Design review of a minibinder against a Hyphomicrobiales aldolase-domain protein

The target was a 2-deoxy-5-keto-D-gluconate 6-phosphate aldolase domain-containing protein from Hyphomicrobiales.

Target sequence, possibly a single domain: MNKTLDLITIGRSSVDLYGSQIGDKTDDMSAARLICRIYEIGIYPDWWKLEPMETDMAWQNACNEVAAHDPHCRGVVVLGLASDEETLGQRLRSAACHPLVKGFAVERTIFGDAARKWLSGQVSDEEAVAIMVGKYSNLCAVWDEARQGAGILDGEKQAK

Starting minibinder, 67 residues: SKLTELVRNLLRSLRRFLNSADGDSDATVTVVFEVLDDDGNDIIVVATFSISSDGDIDFDVFFFYFQ

The predicted pose of the binder on its target:
Amino acid sequence: MNKTLDLITIGRSSVDLYGSQIGDKTDDMSAARLICRIYEIGIYPDWWKLEPMETDMAWQNACNEVAAHDPHCRGVVVLGLASDEETLGQRLRSAACHPLVKGFAVERTIFGDAARKWLSGQVSDEEAVAIMVGKYSNLCAVWDEARQGAGILDGEKQAK
Amino acid sequence: SKLTELVRNLLRSLRRFLNSADGDSDATVTVVFEVLDDDGNDIIVVATFSISSDGDIDFDVFFFYFQ
Repeated sequence: MNKTLDLITIGRSSVDLYGSQIGDKTDDMSAARLICRIYEIGIYPDWWKLEPMETDMAWQNACNEVAAHDPHCRGVVVLGLASDEETLGQRLRSAACHPLVKGFAVERTIFGDAARKWLSGQVSDEEAVAIMVGKYSNLCAVWDEARQGAGILDGEKQAK
Repeated sequence: SKLTELVRNLLRSLRRFLNSADGDSDATVTVVFEVLDDDGNDIIVVATFSISSDGDIDFDVFFFYFQ
């Protein structure tokens, strides 16, 4: 049994949409329809955490749905799911082109392998730190580059 | 760097959790680290470490980056 998510979060005021990975993923309206249904039952989260979309049209539709229903929503965070860093980078670049997608959250790409090696003694503390820092900083750079290339000015640089 | 120090603290927290686990029952801890980078972007790590009564260790670690 895999991820079918209809979780309502309180305290963080966010909704995580983990669609079933079974079935056709080419429908550019799948995420938007699910967002619409959540609004129809009266749930207005401050944040949406969404899996990477396959196309820019899918992102556009999802973001338009959020904007159409909730002008107070703070935005979307893309959940960086990928088996490798190259694919993850491509998914972050795609998401970063959409102004309502404010950033990313990644789970296993940065931590998992390095942590397992560290626990088993295969790498030192410093080696594990370097691996994780390298991966994390690379993803941040990918994101920043994509936002800049898309011409998105994120809040005119909050009080630097 | 601030990111390096954050990651170092993350690993220290995991080690402390594993050293303190008594193996009697399921144990879990959630830790949160937050720093602002030099450009003012939020860097947040939310880590939940778990150990089951069977001795299995699980990590649920989210690395956030946003403005």

All structures and binding effects described here were computed, not measured.

Step 1. The edit p.Phe63Val shortened a side chain on binder strand 3 that lay against target Ile110, Phe111 and Tyr136, with its backbone hydrogen-bonded to Val106. Against the starting design, the prediction was far worse, so the start remained the current lead. Valine kept only the Tyr136 contact, suggesting that the ring both filled a hydrophobic site and held the strand in place.

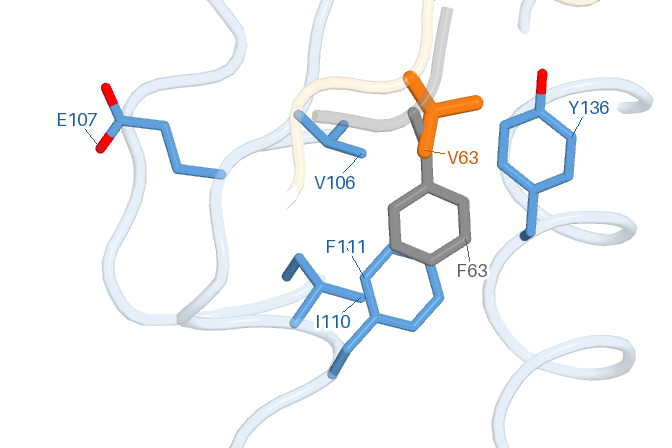
Binder edit p.Phe63Val, with the old side chain gray, the new one orange, and target residues including Val106, Ile110, Phe111 and Tyr136 blue. Throughout, dashed lines are the polar contacts of just the one model drawn; some don't hold up in repeat predictions, and the text doesn't count them.

Step 2. On strand 3, p.Phe59Tyr added a hydroxyl to a ring touching target Phe111, Ala115, Arg116 and Leu119. Modeling suggested that the binder roughly retained its affinity, and the edit was not kept. Tyrosine preserved all those contacts except Arg116, and its hydroxyl apparently added little.

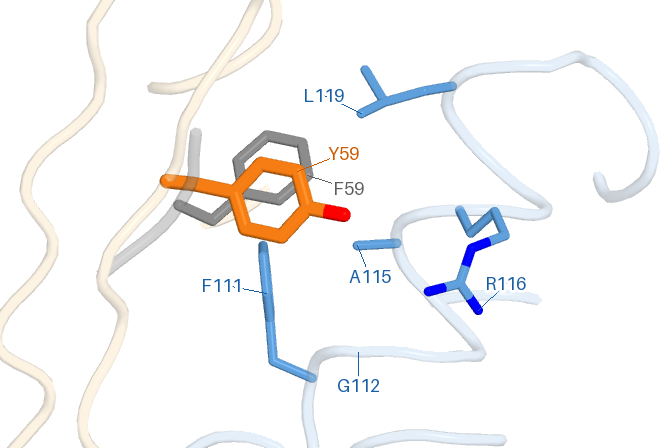
Edit p.Phe59Tyr with target Phe111, Ala115, Arg116 and Leu119.

Step 3. In binder helix 1, p.Val7Arg replaced a valine nestled against target Val129, Met132 and Val133. The predicted interface was far worse than that of the current lead. The variant could not be placed reliably on the target, probably because a long, charged side chain did not suit this hydrophobic patch.

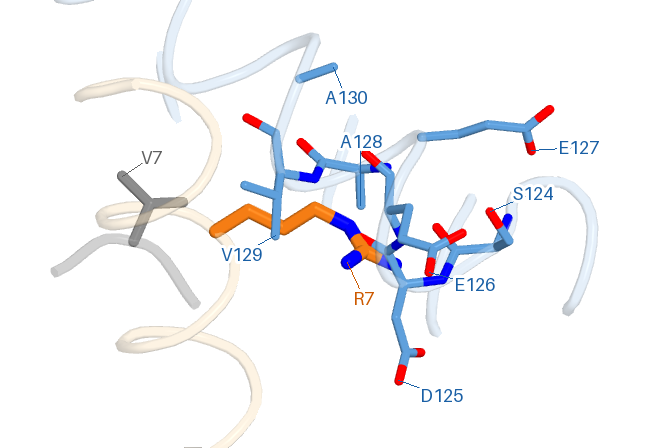
Edit p.Val7Arg, laid onto the earlier design's pose, with target Asp125, Glu126, Ala128 and Val129.

Step 4. The edits p.Phe59Leu and p.Phe62Ile removed two rings from strand 3. The first had touched target Phe111, Ala115, Arg116 and Leu119, and the second Leu79 and Glu107. With both edits in place, the binder was predicted to outperform the current lead, and replaced it. Leu59 touched only target Phe111, while Ile62 met target Ala105 and Glu107. Beta-branched isoleucine may have suited the strand, but the contacts did not explain the gain, and neither edit was tested alone.

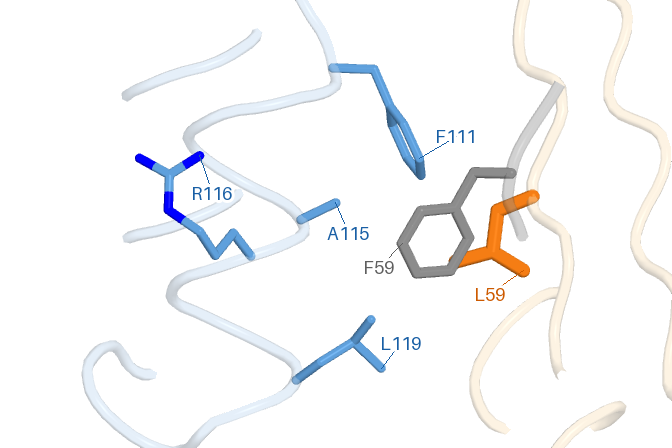
Edit p.Phe59Leu with target Phe111, Ala115, Arg116 and Leu119.

Step 5. In helix 1, p.Leu14Phe enlarged a residue resting on target Trp118. When assessed, the binder was expected to fall far short of the current lead. Phenylalanine kept Trp118 and reached target Leu119, but binder Leu59 lost target Phe111, and binder Ile44 lost its backbone hydrogen bond to target Tyr136. The added bulk may have shifted the binder's seating.

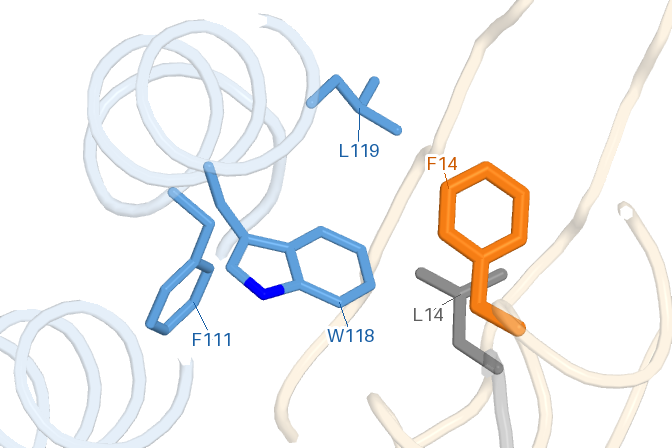
Edit p.Leu14Phe with target Phe111, Trp118 and Leu119.

Step 6. At the binder's C-terminus, p.Gln67His changed a residue whose backbone paired with target Lys102. The prediction was about equivalent to the current lead, which stayed. Histidine kept that pairing and added contacts, including hydrogen bonds to target Asp144 and Glu156. Such bonds at a mobile chain end may barely have repaid the cost of displacing water.

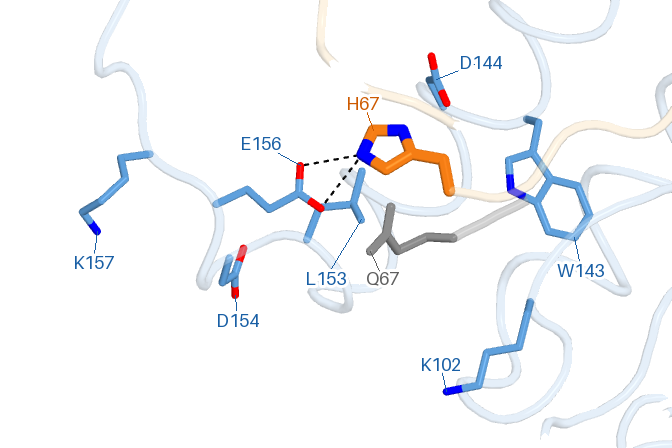
Edit p.Gln67His with target Lys102, Trp143, Asp144, Leu153 and Glu156.

Step 7. Here p.Val61Ile accompanied p.Gln67His. Val61, on strand 3, had touched target Phe111, and Gln67 had paired with target Lys102. Modeling suggested that the binder lost affinity relative to the current lead. Ile61 formed a backbone hydrogen bond with target Arg108, but both it and binder Leu59 lost target Phe111. His67 kept its pairing and met target Asp154 and Gly155. Since histidine alone had been about neutral, the larger residue at 61 was the likelier cause.

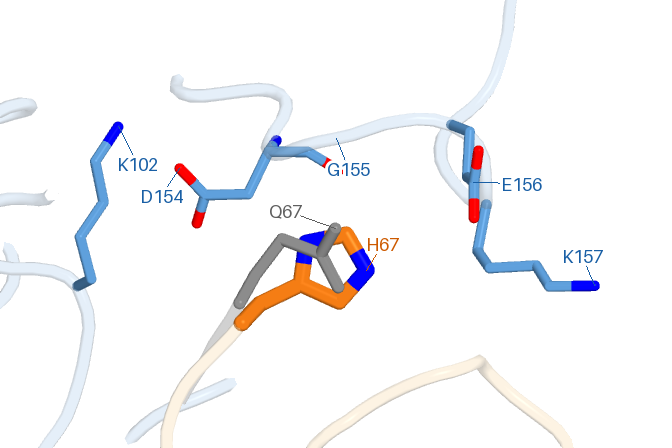
Edit p.Gln67His with target Lys102, Asp154 and Gly155.

Step 8. In helix 1, p.Leu6Phe replaced a leucine that only grazed target Tyr136. The computed interface was far poorer than the current lead's. No dependable bound arrangement emerged, so contacts offered no explanation. The ring might have disturbed the binder's own packing.

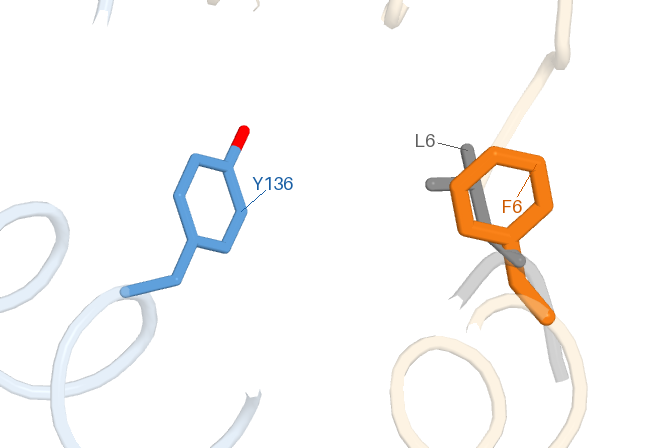
Edit p.Leu6Phe with target Tyr136.

Step 9. On strand 2, p.Gly40Tyr added a large side chain where the binder had no lasting target contact. With it in place, the binder was predicted to underperform the current lead by a wide margin. Tyrosine merely brushed target Glu156, while binder Leu3 and Ile44 lost target Ser137 and Tyr136, respectively. Glycine may have allowed a backbone shape that tyrosine could not easily adopt.

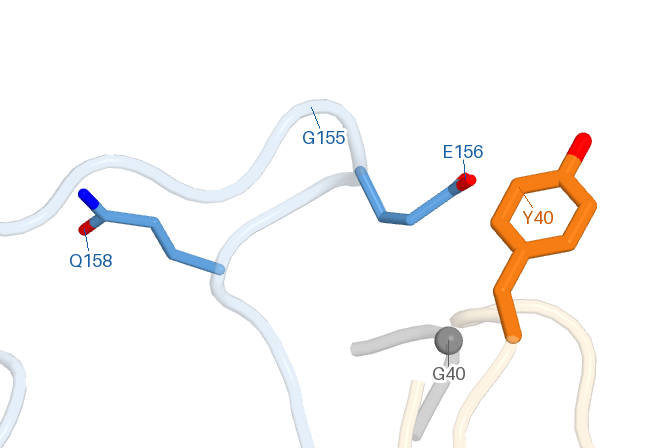
Edit p.Gly40Tyr with target Gly155, Glu156 and Gln158.

Step 10. In helix 1, p.Arg15His replaced an arginine that lay against target Trp118 and formed a salt bridge with Asp125. On assessment, predicted binding was far weaker than the current lead's. Histidine still touched both residues, but made a hydrogen bond in place of the salt bridge. Being shorter and mostly uncharged, it was probably a poorer partner for aspartate.

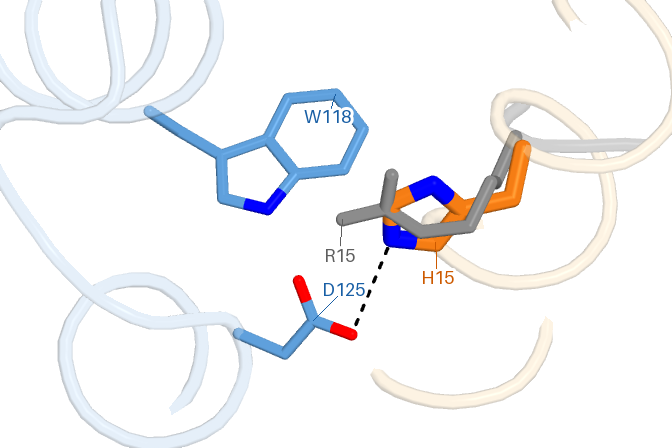
Edit p.Arg15His with target Trp118 and Asp125.

Step 11. The edits p.Leu11Tyr and p.Ile44Phe came together. Leu11, in helix 1, had touched target Trp118, Asp125 and Val129, and the backbone of Ile44, on strand 2, had hydrogen-bonded to target Tyr136. Against the current lead, the pair was computed to be far worse. Tyr11 reached target Ala128 and Met132, but Phe44 made no stable contact, and binder Leu59 and Phe63 lost target Phe111 and Ile110, respectively. Either ring could have displaced the neighboring packing.

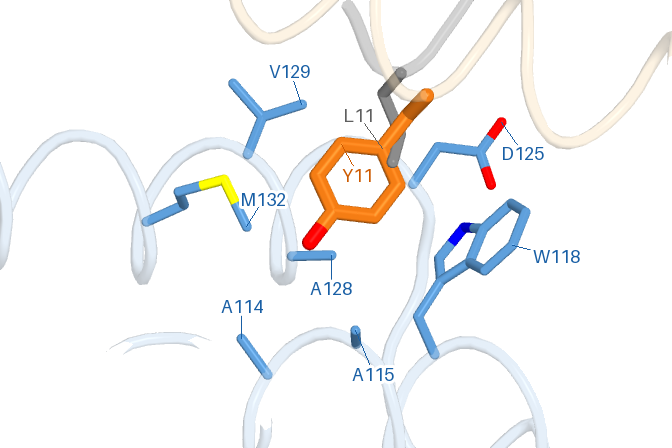
Edit p.Leu11Tyr with target Trp118, Ala128, Val129 and Met132.

Step 12. This step combined p.Asn41Arg on strand 2 with p.Tyr65Leu on strand 3. Asn41 had skimmed target Asp144, while Tyr65 had sat among target Phe104, Cys140, Trp143 and Asp144, hydrogen-bonding to the last. Modeling suggested a large loss of affinity from the current lead. Arg41 gained a salt bridge to target Asp144, but Leu65 retained only its packing and backbone pairing with target Phe104. Losing the tyrosine's contacts probably outweighed the new bridge.

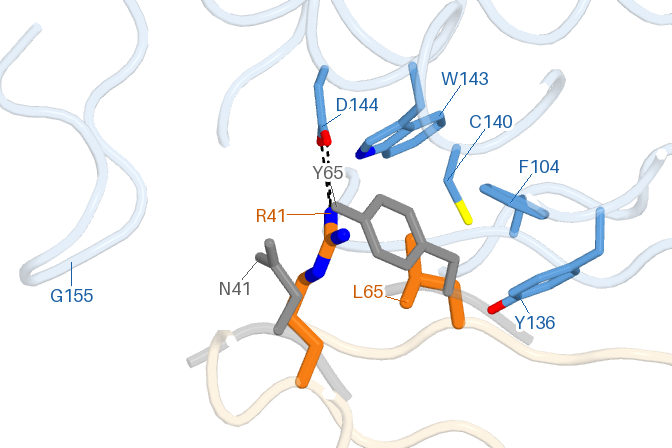
Edits p.Tyr65Leu and p.Asn41Arg with target Phe104, Cys140, Trp143 and Asp144.

Step 13. The single edit p.Tyr65Gln replaced the same tyrosine, seated among target Phe104, Cys140, Trp143 and Asp144. The modeled interface was far worse than that of the current lead, with no trustworthy placement of the binder. Glutamine could offer hydrogen bonds and leucine had offered hydrophobic bulk, but this site seemed to need the aromatic ring, perhaps with its hydroxyl.

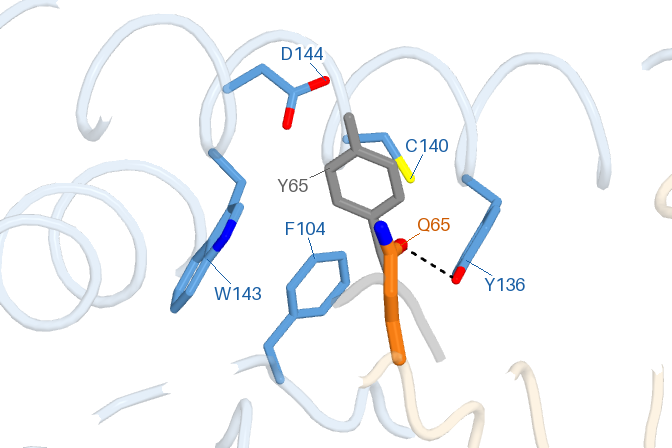
Edit p.Tyr65Gln with target Phe104, Cys140, Trp143 and Asp144.

Step 14. The edits were p.Leu11Glu and p.Phe64Trp. Leu11 had touched target Trp118, Asp125 and Val129, while Phe64, on strand 3, had rested on target Ala105 with a backbone hydrogen bond to Tyr136. With both in place, the binder was expected to trail the current lead badly. Its bound position was uncertain. A carboxylate among hydrophobic residues and beside target Asp125 was a plausible cause, though tryptophan's bulk could not be excluded.

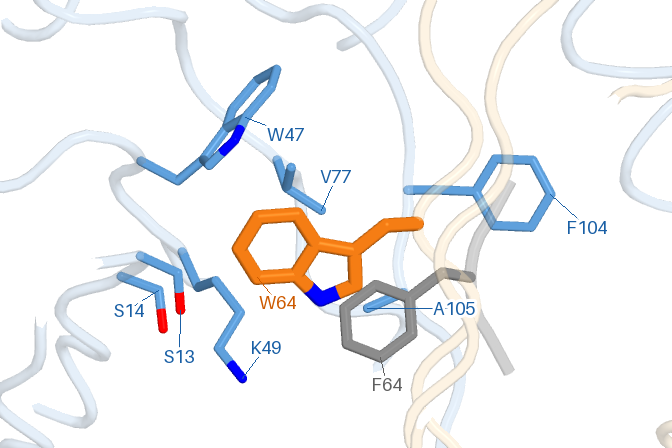
Edit p.Phe64Trp with target Trp47, Lys49, Val77 and Ala105.

Step 15. Here p.Leu18Phe changed a helix 1 residue touching target Trp118, and p.Phe64His changed the strand residue contacting target Ala105 and Tyr136. When assessed, the binder was predicted to perform far below the current lead. His64 kept both contacts and added a hydrogen bond to target Lys49, whereas Phe18 had no lasting target contact. Losing the Trp118 contact may have mattered, but the edits were not separated.

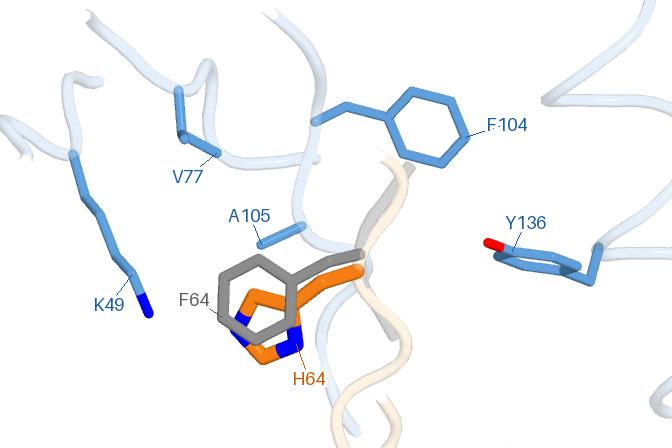
Edit p.Phe64His with target Lys49, Ala105 and Tyr136.

Step 16. On strand 3, p.Asp60Arg reversed a negative charge lying close to target Glu107. Against the current lead, the prediction was better, and this variant took its place. Arginine lay against Glu107 and formed a salt bridge with it, probably turning repulsion into attraction. Elsewhere, binder Val45 met target Tyr136, and binder Asp37 came near the similarly charged target Asp144.

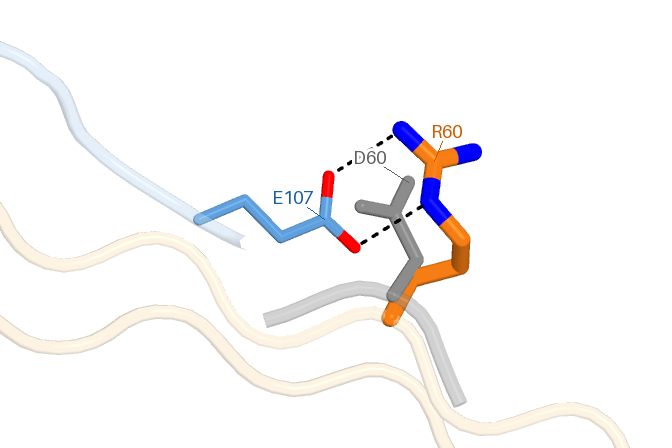
Edit p.Asp60Arg with target Glu107.

Step 17. The edit p.Phe64Tyr added a hydroxyl to the residue contacting target Ala105 and, through its backbone, Tyr136. Modeling suggested that affinity stayed near that of the current lead, which was retained. Tyrosine kept both contacts and hydrogen-bonded to target Lys49, a bond that apparently brought little net benefit.

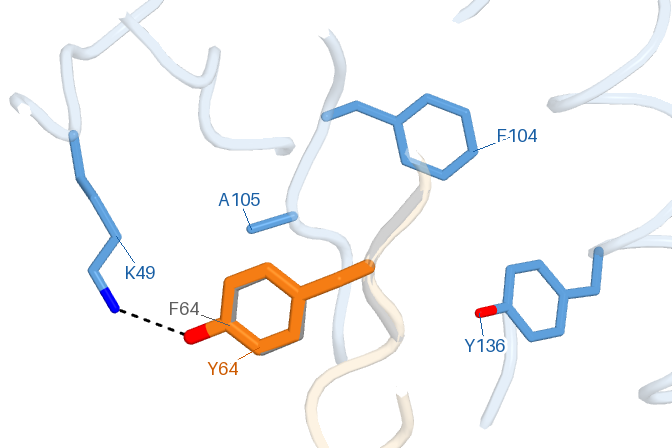
Edit p.Phe64Tyr with target Lys49, Ala105 and Tyr136.

Step 18. The edits p.Val7Leu and p.Leu59Tyr enlarged two binder residues. Val7 had touched target Val129, Met132 and Val133, and Leu59 had touched target Phe111. The predicted interface was far worse than the current lead's. Tyr59 added target Ala115 and Leu119, but Leu7 lost target Val129, and binder Leu3, Thr4 and Leu18 also lost contacts. Tyrosine at 59 had been tolerated in step 2, albeit in another background, so leucine at 7 was the likelier cause, perhaps by displacing the helix.

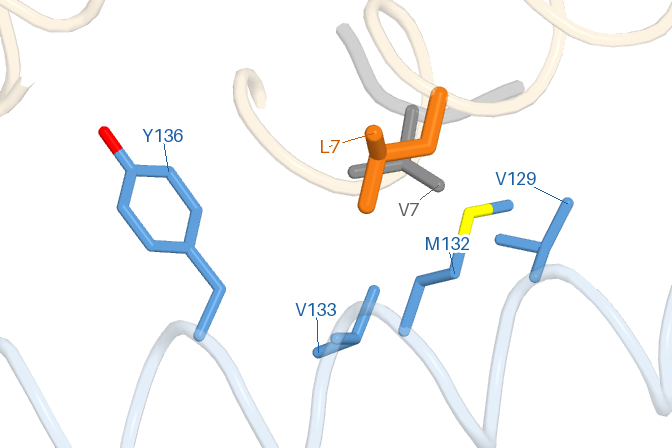
Edit p.Val7Leu with target Val129, Met132, Val133 and Tyr136.

The best design came from step 16. It carried p.Phe59Leu, p.Asp60Arg and p.Phe62Ile, had a confidently modeled interface, and was predicted to bind better than the start.

Final sequence: SKLTELVRNLLRSLRRFLNSADGDSDATVTVVFEVLDDDGNDIIVVATFSISSDGDIDLRVIFFYFQ

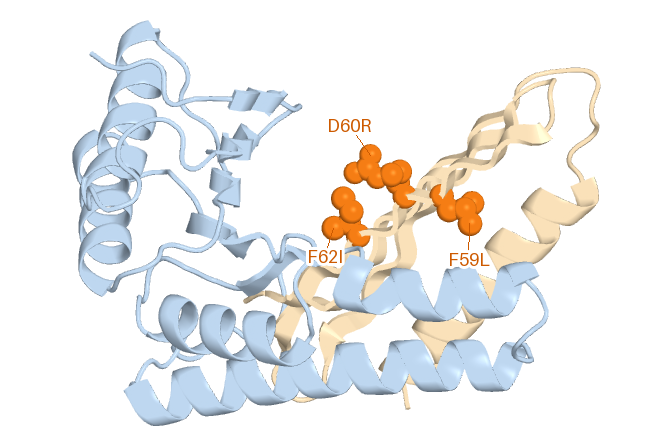
The final complex, with the target pale blue, the binder pale orange and side chains differing from the start as orange spheres.

The predictions favored a binder strand paired with the backbone of target Val106, Phe104 and Lys102 and anchored by two aromatic residues. Binder Phe63 lay against target Ile110, Phe111 and Tyr136, and binder Tyr65 occupied the site formed by target Phe104, Cys140, Trp143 and Asp144. Along that strand, they favored positively charged Arg60 facing target Glu107, Leu59 and Ile62 as a pair, and probably a small valine at 61. Tyrosine at binder position 64 and histidine at 67 were tolerated without clear gain.

On helix 1, the predictions favored aliphatic side chains of modest size: Val7 against target Val129, Met132 and Val133, and binder Leu11, Leu14 and Leu18 around target Trp118. Binder Arg15 supplied the preferred positive charge for target Asp125.

They disfavored shrinking the aromatic anchors, putting charge into the helix's hydrophobic face, and replacing binder Gly40 with a bulky residue. Every variant with a new aromatic ring in helix 1 fared far worse, although some carried a second edit. Extra hydrogen bonds alone did not improve predicted binding, and the only single edit that did replaced a like-charge pairing with a salt bridge.